A tryptophan on a helix, with a tyrosine close by, gave this binding site its character. Around the pair lay a greasy patch of prolines and leucines, a polar glutamine, and two neighboring arginines that brought positive charge. The target was a Rap1a immunity protein domain-containing protein from Sphingomonadales, and the binder was a nanobody. Every structure and every binding outcome described here was computed from predicted interfaces; none was measured in a laboratory.

Target sequence: MKLKVLIVLAALMGSSNLPASASDTPRFDGKALLQQCDSAEPLIAMSCWSFITGVLEGSLATSAAREEKPIICLPEVYSQRMIRDSVLAWIRLNEQYQPLSSGPLVTQAMRRQFPCNSD

Starting nanobody, the first incumbent: QVQLVESGGGLVQAGGSLRLSCVVSGSISGIGIAGWYRQAPGKQRELVAAIFEADITDYVDSVKGRFTISKDNAKKTVYLQMNSLKPEDTADYFCNLLVKGRGEEDVWGQGTQVTVSS

Modelled complex:
Amino acid sequence: MKLKVLIVLAALMGSSNLPASASDTPRFDGKALLQQCDSAEPLIAMSCWSFITGVLEGSLATSAAREEKPIICLPEVYSQRMIRDSVLAWIRLNEQYQPLSSGPLVTQAMRRQFPCNSD
Amino acid sequence: QVQLVESGGGLVQAGGSLRLSCVVSGSISGIGIAGWYRQAPGKQRELVAAIFEADITDYVDSVKGRFTISKDNAKKTVYLQMNSLKPEDTADYFCNLLVKGRGEEDVWGQGTQVTVSS
Repeated sequence: MKLKVLIVLAALMGSSNLPASASDTPRFDGKALLQQCDSAEPLIAMSCWSFITGVLEGSLATSAAREEKPIICLPEVYSQRMIRDSVLAWIRLNEQYQPLSSGPLVTQAMRRQFPCNSD
Repeated sequence: QVQLVESGGGLVQAGGSLRLSCVVSGSISGIGIAGWYRQAPGKQRELVAAIFEADITDYVDSVKGRFTISKDNAKKTVYLQMNSLKPEDTADYFCNLLVKGRGEEDVWGQGTQVTVSS
């Protein structure tokens, strides 16, 4: 007669010993974005360009996923450089908004530089 | 031709609330981009809150979580709800529009005074 041993694995008592703290992290505002965009260091300048492209692609993907009209309408012929230069020109002219978060700010610059015809 | 009239300022005790209104008059196709600014005595005018097109809002850190900007396009009115007011919020508050569709011209109101007593 074989003895059956039931081994009940007790759940490991895990606790999070470290609180998350990010409240003192400087926000990525328009001034910081411009600083990246004006950098002579290629990898830093690419971060600026990638951020701007990411905001655009995210906006387009969200509108498509929701089956909504896009809020940014690119011309039939465009380049990534033209988009970036247009966005940055608007942000430089509107210095009052540079203390605000870069995501909203880039989105608004794109809406002004690339409006949709139904505006 | 576009004019802005602010209202709703006044004297309030610390911890209190006020709601500012900015009524837009004149021929515009839409409010566009609106902002609230404030100027304390001896200080430069500073942005407090903005409402962008598509109703995207953002705030400076000193007011985030306490102030809420909104707009009503049908009433051509921009609002600033100010909660948990502090003496440091004492200032003249100004509404601003960056007018949609015609030039890049800023339009300013005359301001409304907010005084927060301790």

Residues were numbered sequentially along each chain as shown. The tryptophan was Trp90 and the tyrosine Tyr97; the greasy patch included Leu100, Pro104 and Leu105, the glutamine was Gln108, and the arginines were Arg111 and Arg112. Each design below was compared with the incumbent, the best binder up to that point.

The first design carried Glu53Leu and Ile56Leu, both in CDR2. Glu53 had formed salt bridges with target Arg111 and Arg112 and hydrogen bonds with Gln108, while Ile56 had packed against Pro104 and Thr107. Predicted binding strength for this variant seemed far lower than for the incumbent, which was kept. The model could not place the variant reliably, so no new contacts could be read. Leucine at 53 could offer neither charge nor a side-chain hydrogen bond, a possible factor, but the two substitutions were not separated.

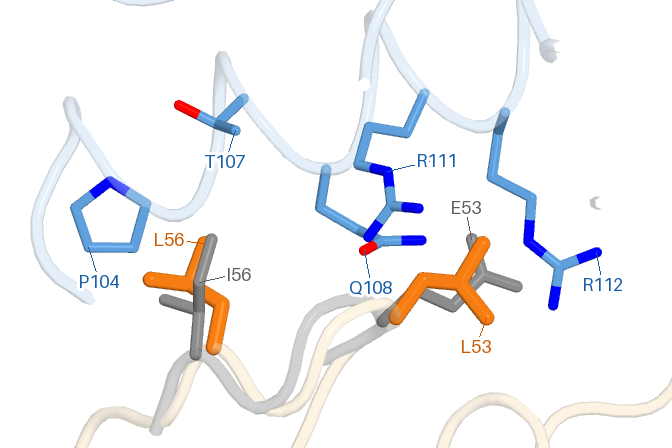
Glu53Leu and Ile56Leu near target Pro104, Thr107, Gln108, Arg111 and Arg112, with the old side chains in gray, the new ones in orange and the target's residues in blue. Each close-up shows one of several predicted models, with close polar atoms joined by dashes; the discussion ignores those that don't recur across predictions.

Next came Ile33Trp in CDR1 with Val99Asp in CDR3. Ile33 had packed against Trp90, Tyr97, Gln108 and Arg112; Val99 had only grazed Arg112. The predicted call was a large reduction in binding, and the incumbent stayed. Again no trustworthy pose emerged. Tryptophan is much bulkier than isoleucine and may not have fitted this occupied spot, though Val99Asp could have shared the blame.

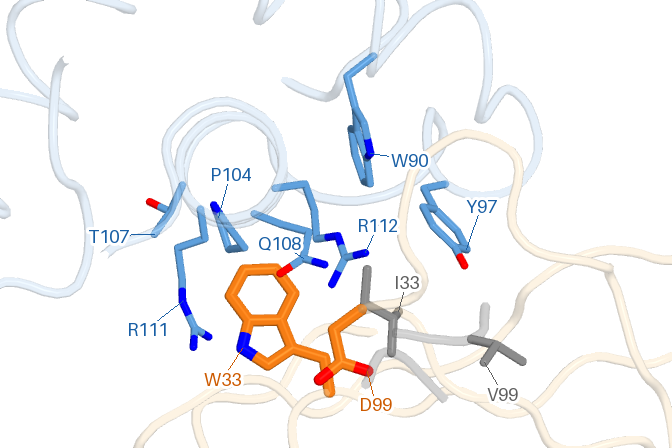
Ile33Trp and Val99Asp near target Trp90, Tyr97, Gln108 and Arg112.

Another design combined Asp58Tyr and Leu98Ile. Asp58, in CDR2, had made a salt bridge with target Arg27, hydrogen bonds with Ser101 and packing contact with Leu100. Leu98, in CDR3, had used its backbone to hydrogen-bond with Arg112. Relative to the incumbent, the pair made the modelled interaction much weaker, so it was dropped. The variant's placement was too uncertain to list contacts. Replacing a small polar side chain with a large ring was a plausible cause, but not an isolated one.

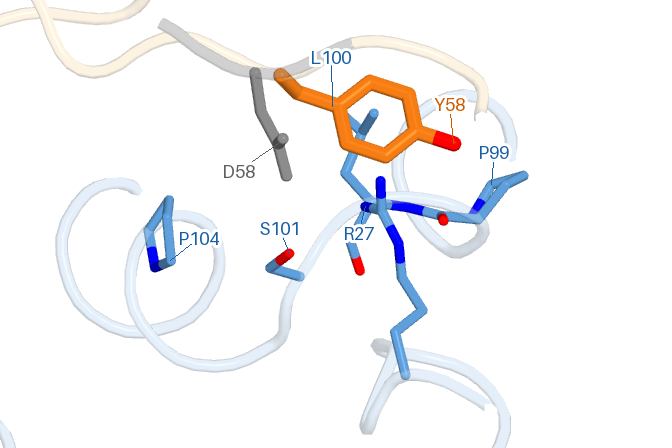
Asp58Tyr laid onto the earlier design's pose, near target Arg27, Leu100 and Ser101.

Phe52Lys and Tyr59His, both in CDR2, were then examined. Phe52 had packed against Tyr97, Leu100, Pro104, Leu105 and Gln108, and Tyr59 had made a backbone hydrogen bond to Arg27. Binding was predicted to be strongly diminished, and the incumbent remained. No dependable pose was available. A charged lysine probably suited the greasy patch poorly, although the effect of histidine was not tested alone.

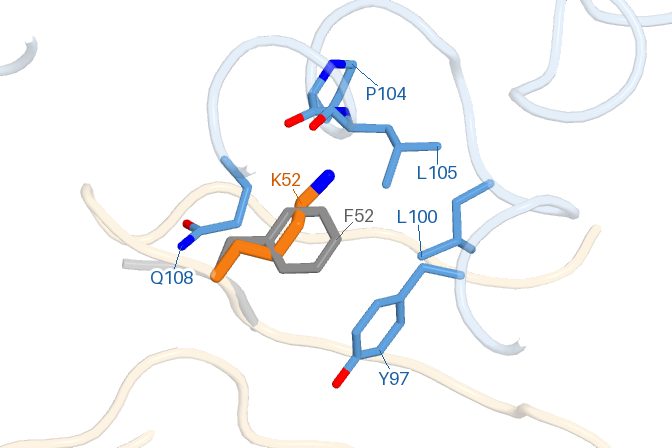
Phe52Lys laid onto the earlier design's pose, near target Tyr97, Leu100, Pro104, Leu105 and Gln108.

The following design introduced Ala50Ile and Ile56Leu. In CDR2, Ala50 had packed against Tyr97, and Ile56 against Pro104 and Thr107. With both substitutions in the binder, binding was expected to weaken, and the incumbent was retained. Yet Ile50 touched Leu100 as well as Tyr97, and Leu56 kept its predecessor's contacts. Glu53 lost its packing on Arg111, but the contacts gave no clear explanation.

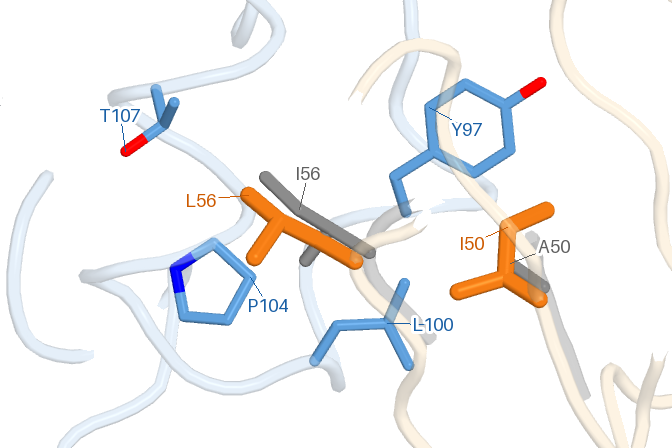
Ala50Ile and Ile56Leu near target Tyr97, Leu100, Pro104 and Thr107.

Lys100Leu was a single substitution in CDR3, where Lys100 had made only slight contact with target Arg112. Predicted binding strength seemed plainly higher than for the incumbent, and this design replaced it. The new leucine packed on Arg112, while Tyr37 gained a hydrogen bond to the backbone of Gln96. Some older contacts disappeared, including those of Ile33 with Trp90 and Arg112. Removing a positive charge near a target arginine likely helped.

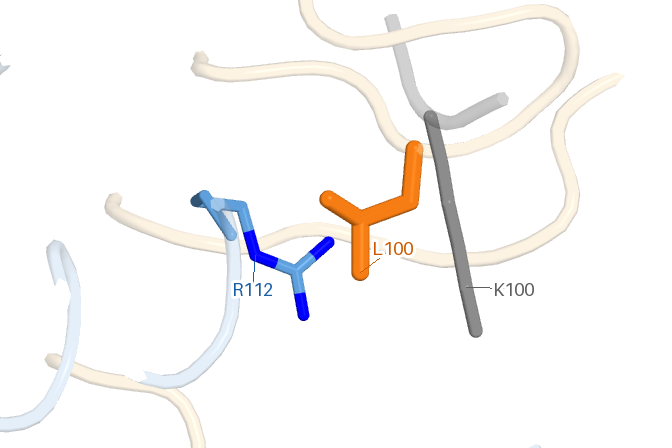
Lys100Leu beside target Arg112.

From this new incumbent, Glu53Arg reversed a charge in CDR2. Glu53 was now bridging to Arg111 and Arg112, packing on Arg111 and hydrogen-bonding with Gln108. The predicted call was no real change in binding, so the incumbent stayed. Arg53 sat near Arg111 despite their like charges, but formed a salt bridge with target Asp119. That new pairing may have offset the lost ones.

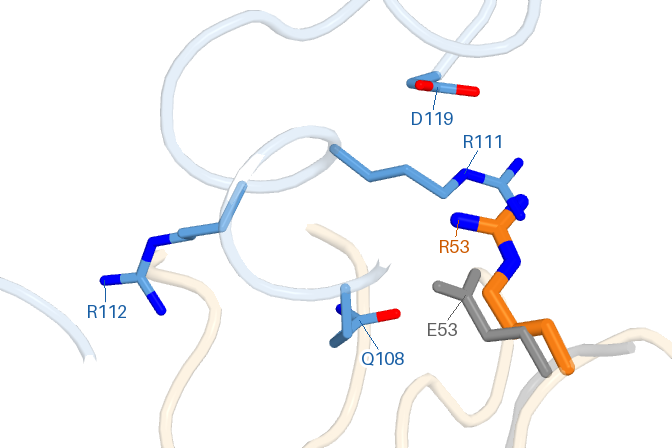
Glu53Arg near target Gln108, Arg111, Arg112 and Asp119.

Leu98Ala and Asp106Ser followed, both in CDR3. In the incumbent, Leu98 packed on Trp90 and Tyr97 and made a backbone hydrogen bond to Tyr97; Asp106 hydrogen-bonded with Gln96. Relative to the incumbent, the modelled interaction became neither stronger nor weaker, and the pair was not carried forward. Ala98 kept only a faint touch on Tyr97, whereas Ser106 preserved the bond with Gln96. Serine's polarity could account for that retained bond, but the contacts did not explain why the other losses cost so little.

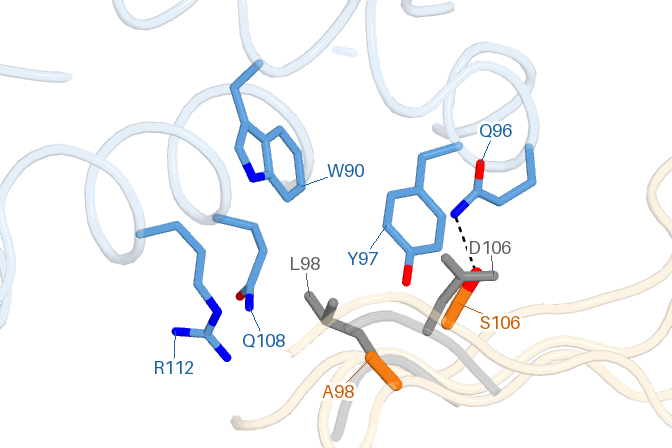
Leu98Ala and Asp106Ser near target Trp90, Gln96 and Tyr97.

The next design paired Gly32Leu in CDR1 with Asp58Asn in CDR2. Gly32 had scarcely met Gln108, while Asp58 had held Arg27 through a salt bridge and Ser101 through hydrogen bonds. Binding was predicted to be plainly enhanced, and this design became the incumbent. The pose shifted: Leu32 packed on Gln108 and Arg111, and Asn58 kept its bonds with Ser101 while packing on Pro26 and Leu100. Asparagine's neutral polar group seemed adequate without the salt bridge, but the gain belonged to the pair.

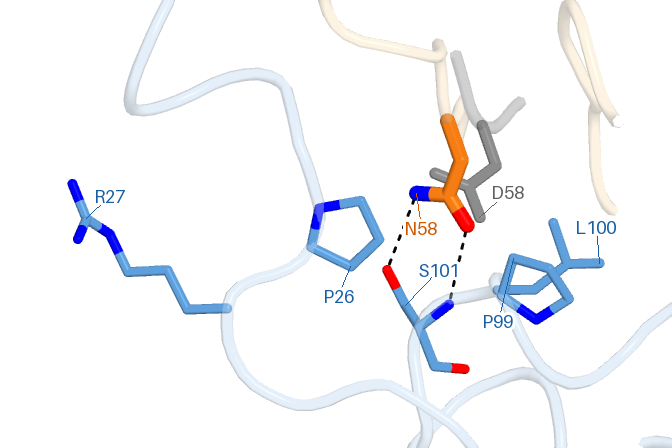
Asp58Asn near target Pro26, Arg27, Leu100 and Ser101.

Leu32Gly then restored the original glycine, alongside Leu98Asn. Leu32 had packed on Gln108 and Arg111, and Leu98 on Trp90 and Tyr97. With these substitutions, binding to the target was expected to improve plainly, and the design became the incumbent. Gly32 barely met Gln108, but Asn98 kept both aromatic contacts and added a hydrogen bond with Gln108. The polar match between asparagine and glutamine may have helped; the pair's effects were not separated.

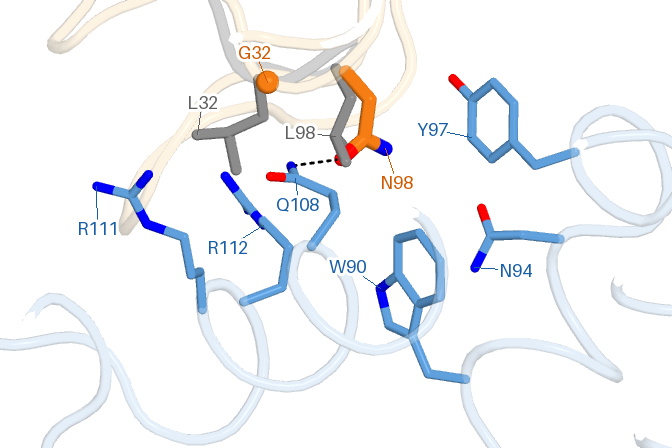
Leu98Asn and Leu32Gly near target Trp90, Tyr97, Gln108 and Arg111.

Thr57Asn and Asn96Asp were tried on that background. Thr57, in CDR2, had brushed Ala20 and Asp24; Asn96, in CDR3, had packed on and hydrogen-bonded with Tyr97. Predicted binding strength seemed far lower than for the incumbent, which was kept. The binder adopted a different pose, in which Asn57 only skimmed Pro104 and Asp96 held no steady contact. Losing the Tyr97 anchor may have mattered, but the pair left this open.

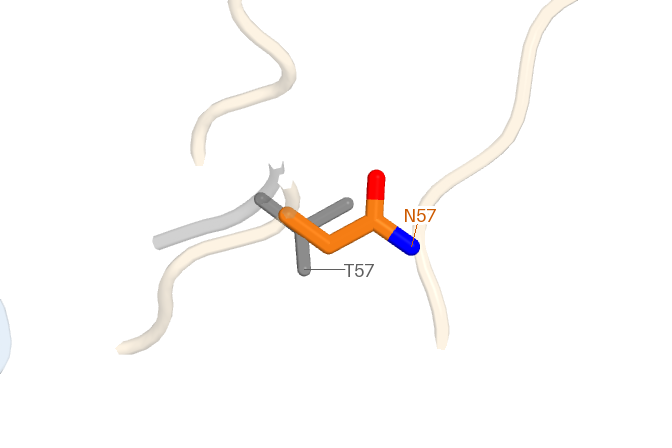
Thr57Asn, with the old binder laid onto the new pose and no target residue close enough to be drawn.

Thr57Ile tested position 57 alone, starting from the same light contact with Ala20 and Asp24. The predicted call was essentially unchanged binding, and the incumbent stayed. Ile57 had no steady target contact, while Glu105 gained packing on Trp90. So slight a contact was probably of little consequence here.

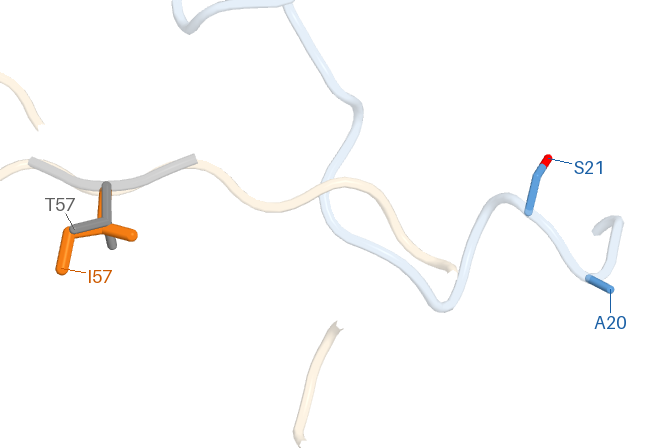
Thr57Ile near target Ala20 and Ser21.

Gly101Leu and Asp106Thr changed two CDR3 positions. Gly101 had made a backbone hydrogen bond to Arg112, and Asp106 had hydrogen-bonded with Gln96 and Tyr97. Relative to the incumbent, the modelled interaction was much weaker, so neither substitution was kept. In a different pose, both new residues lacked steady contacts. Bulk at the glycine position may have interfered, though the loss of Asp106 was also a candidate.

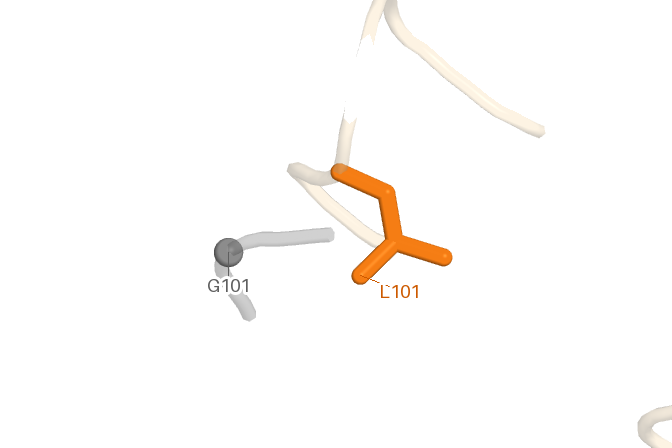
Gly101Leu, with the old binder laid onto the new pose and no target residue close enough to be drawn.

Gly32Asn and Asn98Leu were examined next. Gly32 had only brushed Gln108; Asn98 had packed on Trp90 and Tyr97 and hydrogen-bonded with Gln108. Binding was predicted to be diminished, and the incumbent remained. Asn32 packed on and hydrogen-bonded with Gln108, while Leu98 packed on Trp90, Tyr97 and Arg112. Nonpolar leucine could not replace Asn98's hydrogen bond, a possible reason for the decline, but not one isolated from Gly32Asn.

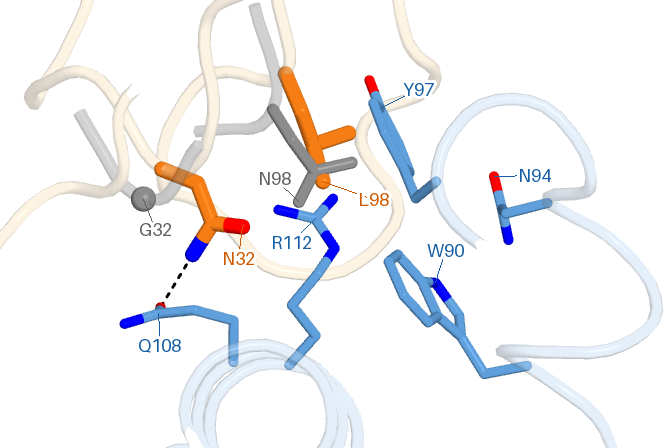
Asn98Leu and Gly32Asn near target Trp90, Tyr97, Gln108 and Arg112.

Asn58Glu was then joined with Asn98Phe. Asn58 had packed on Pro26 and Leu100 and hydrogen-bonded with Ser101; Asn98 had its contacts with Trp90, Tyr97 and Gln108. With both substitutions, binding was expected to weaken greatly, and the incumbent held. Glu58 nevertheless bridged to Arg27 and kept its Ser101 bonds, while Phe98 packed on Trp90, Tyr97, Gln108 and Arg112. The pose shifted and Val99 lost backbone hydrogen bonds, perhaps because the new side chains were larger.

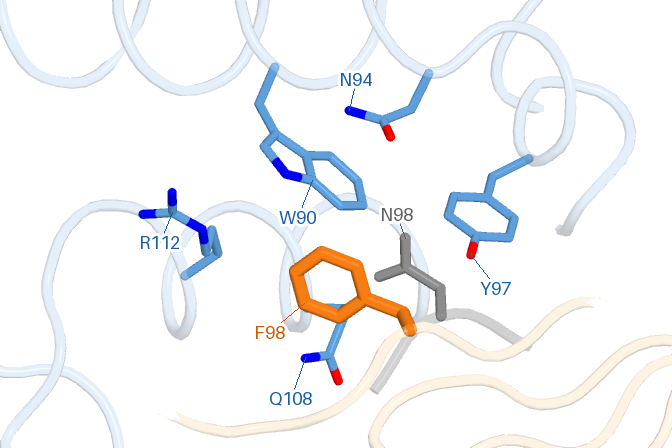
Asn98Phe near target Trp90, Tyr97, Gln108 and Arg112.

Phe52Leu and Asn98His formed another design. Phe52 had packed on Leu100, Pro104 and Leu105, and Asn98 on Trp90 and Tyr97, with its hydrogen bond to Gln108. Predicted binding strength seemed far lower than for the incumbent, which was retained. Leu52 packed on Pro104 and Gln108; His98 kept the aromatic contacts but not the Gln108 bond. The smaller leucine may have filled the greasy patch less well, though histidine could have contributed.

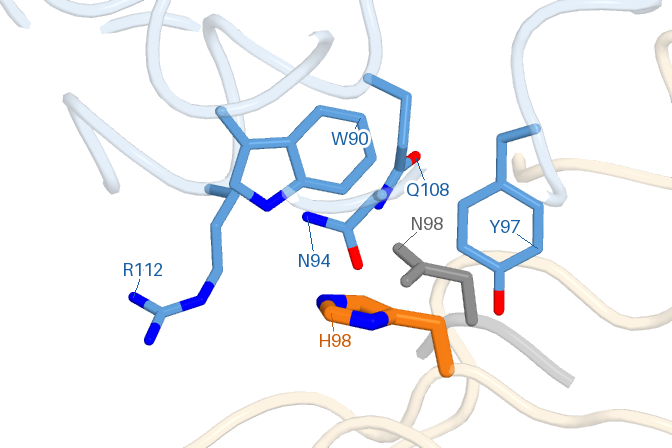
Asn98His near target Trp90, Tyr97 and Gln108.

Gly32Thr and Gly101Trp came together in the next design. Gly32 had lightly touched Gln108, and Gly101 had made its backbone hydrogen bond to Arg112. The predicted call was a large reduction in binding, so the incumbent was unchanged. In a different pose, Thr32 had no steady contact and Trp101 packed on Arg112. Tryptophan's bulk was a plausible culprit, but the two substitutions were not separated.

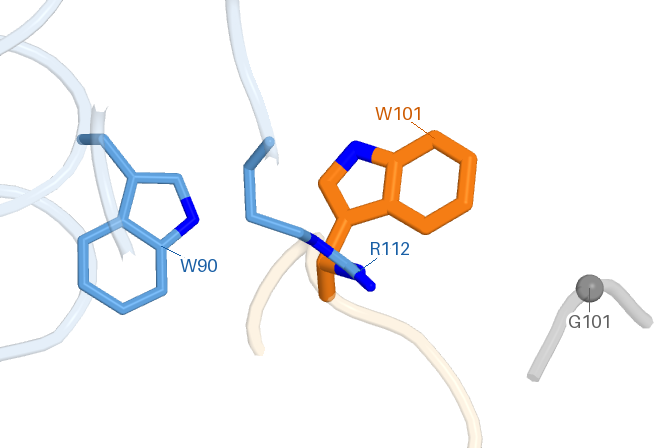
Gly101Trp, with the old binder laid onto the new pose, near target Trp90 and Arg112.

The overall best was therefore the design that had introduced Leu32Gly and Leu98Asn. It differed from the starting nanobody by Asp58Asn, Leu98Asn and Lys100Leu, and was predicted to bind far better.

Final nanobody: QVQLVESGGGLVQAGGSLRLSCVVSGSISGIGIAGWYRQAPGKQRELVAAIFEADITNYVDSVKGRFTISKDNAKKTVYLQMNSLKPEDTADYFCNLNVLGRGEEDVWGQGTQVTVSS

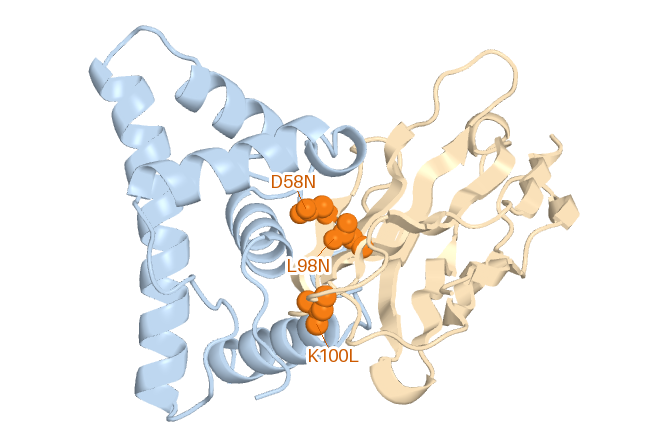
The whole final complex, with the target in pale blue, the binder in pale orange and the side chains that differ from the start shown as orange spheres.

Taken together, the predictions favored a binder with distinct chemistry for each part of this target. At position 52, a large aromatic side chain suited the patch of Leu100, Pro104 and Leu105; designs with lysine or leucine there fared much worse, always with a partner substitution. At 58, a compact polar residue that could reach Ser101 looked best, and asparagine appeared in the final design without the salt bridge to Arg27. At 98, asparagine combined contact with Trp90 and Tyr97 with a hydrogen bond to Gln108; leucine, phenylalanine and histidine came with losses when they replaced it, again in pairs. At 100, the evidence was cleaner: leucine alone improved on lysine beside Arg112.

Glycine at 101 was worth keeping, since both designs with bulky replacements lost the pose. Caution was also warranted at 33, 96 and 106, although Asp106Ser was tolerated alongside Leu98Ala. Acidic Glu53 faced the arginines sensibly, but Glu53Arg was predicted to be neutral, so that charge was not strictly required. Thr57 tolerated isoleucine and offered little leverage. Above all, more contacts did not guarantee stronger predicted binding: what this target seemed to want was an aromatic residue in its greasy patch, small polar groups near Ser101 and Gln108, and no added positive charge or excess bulk where CDR3 met Arg112.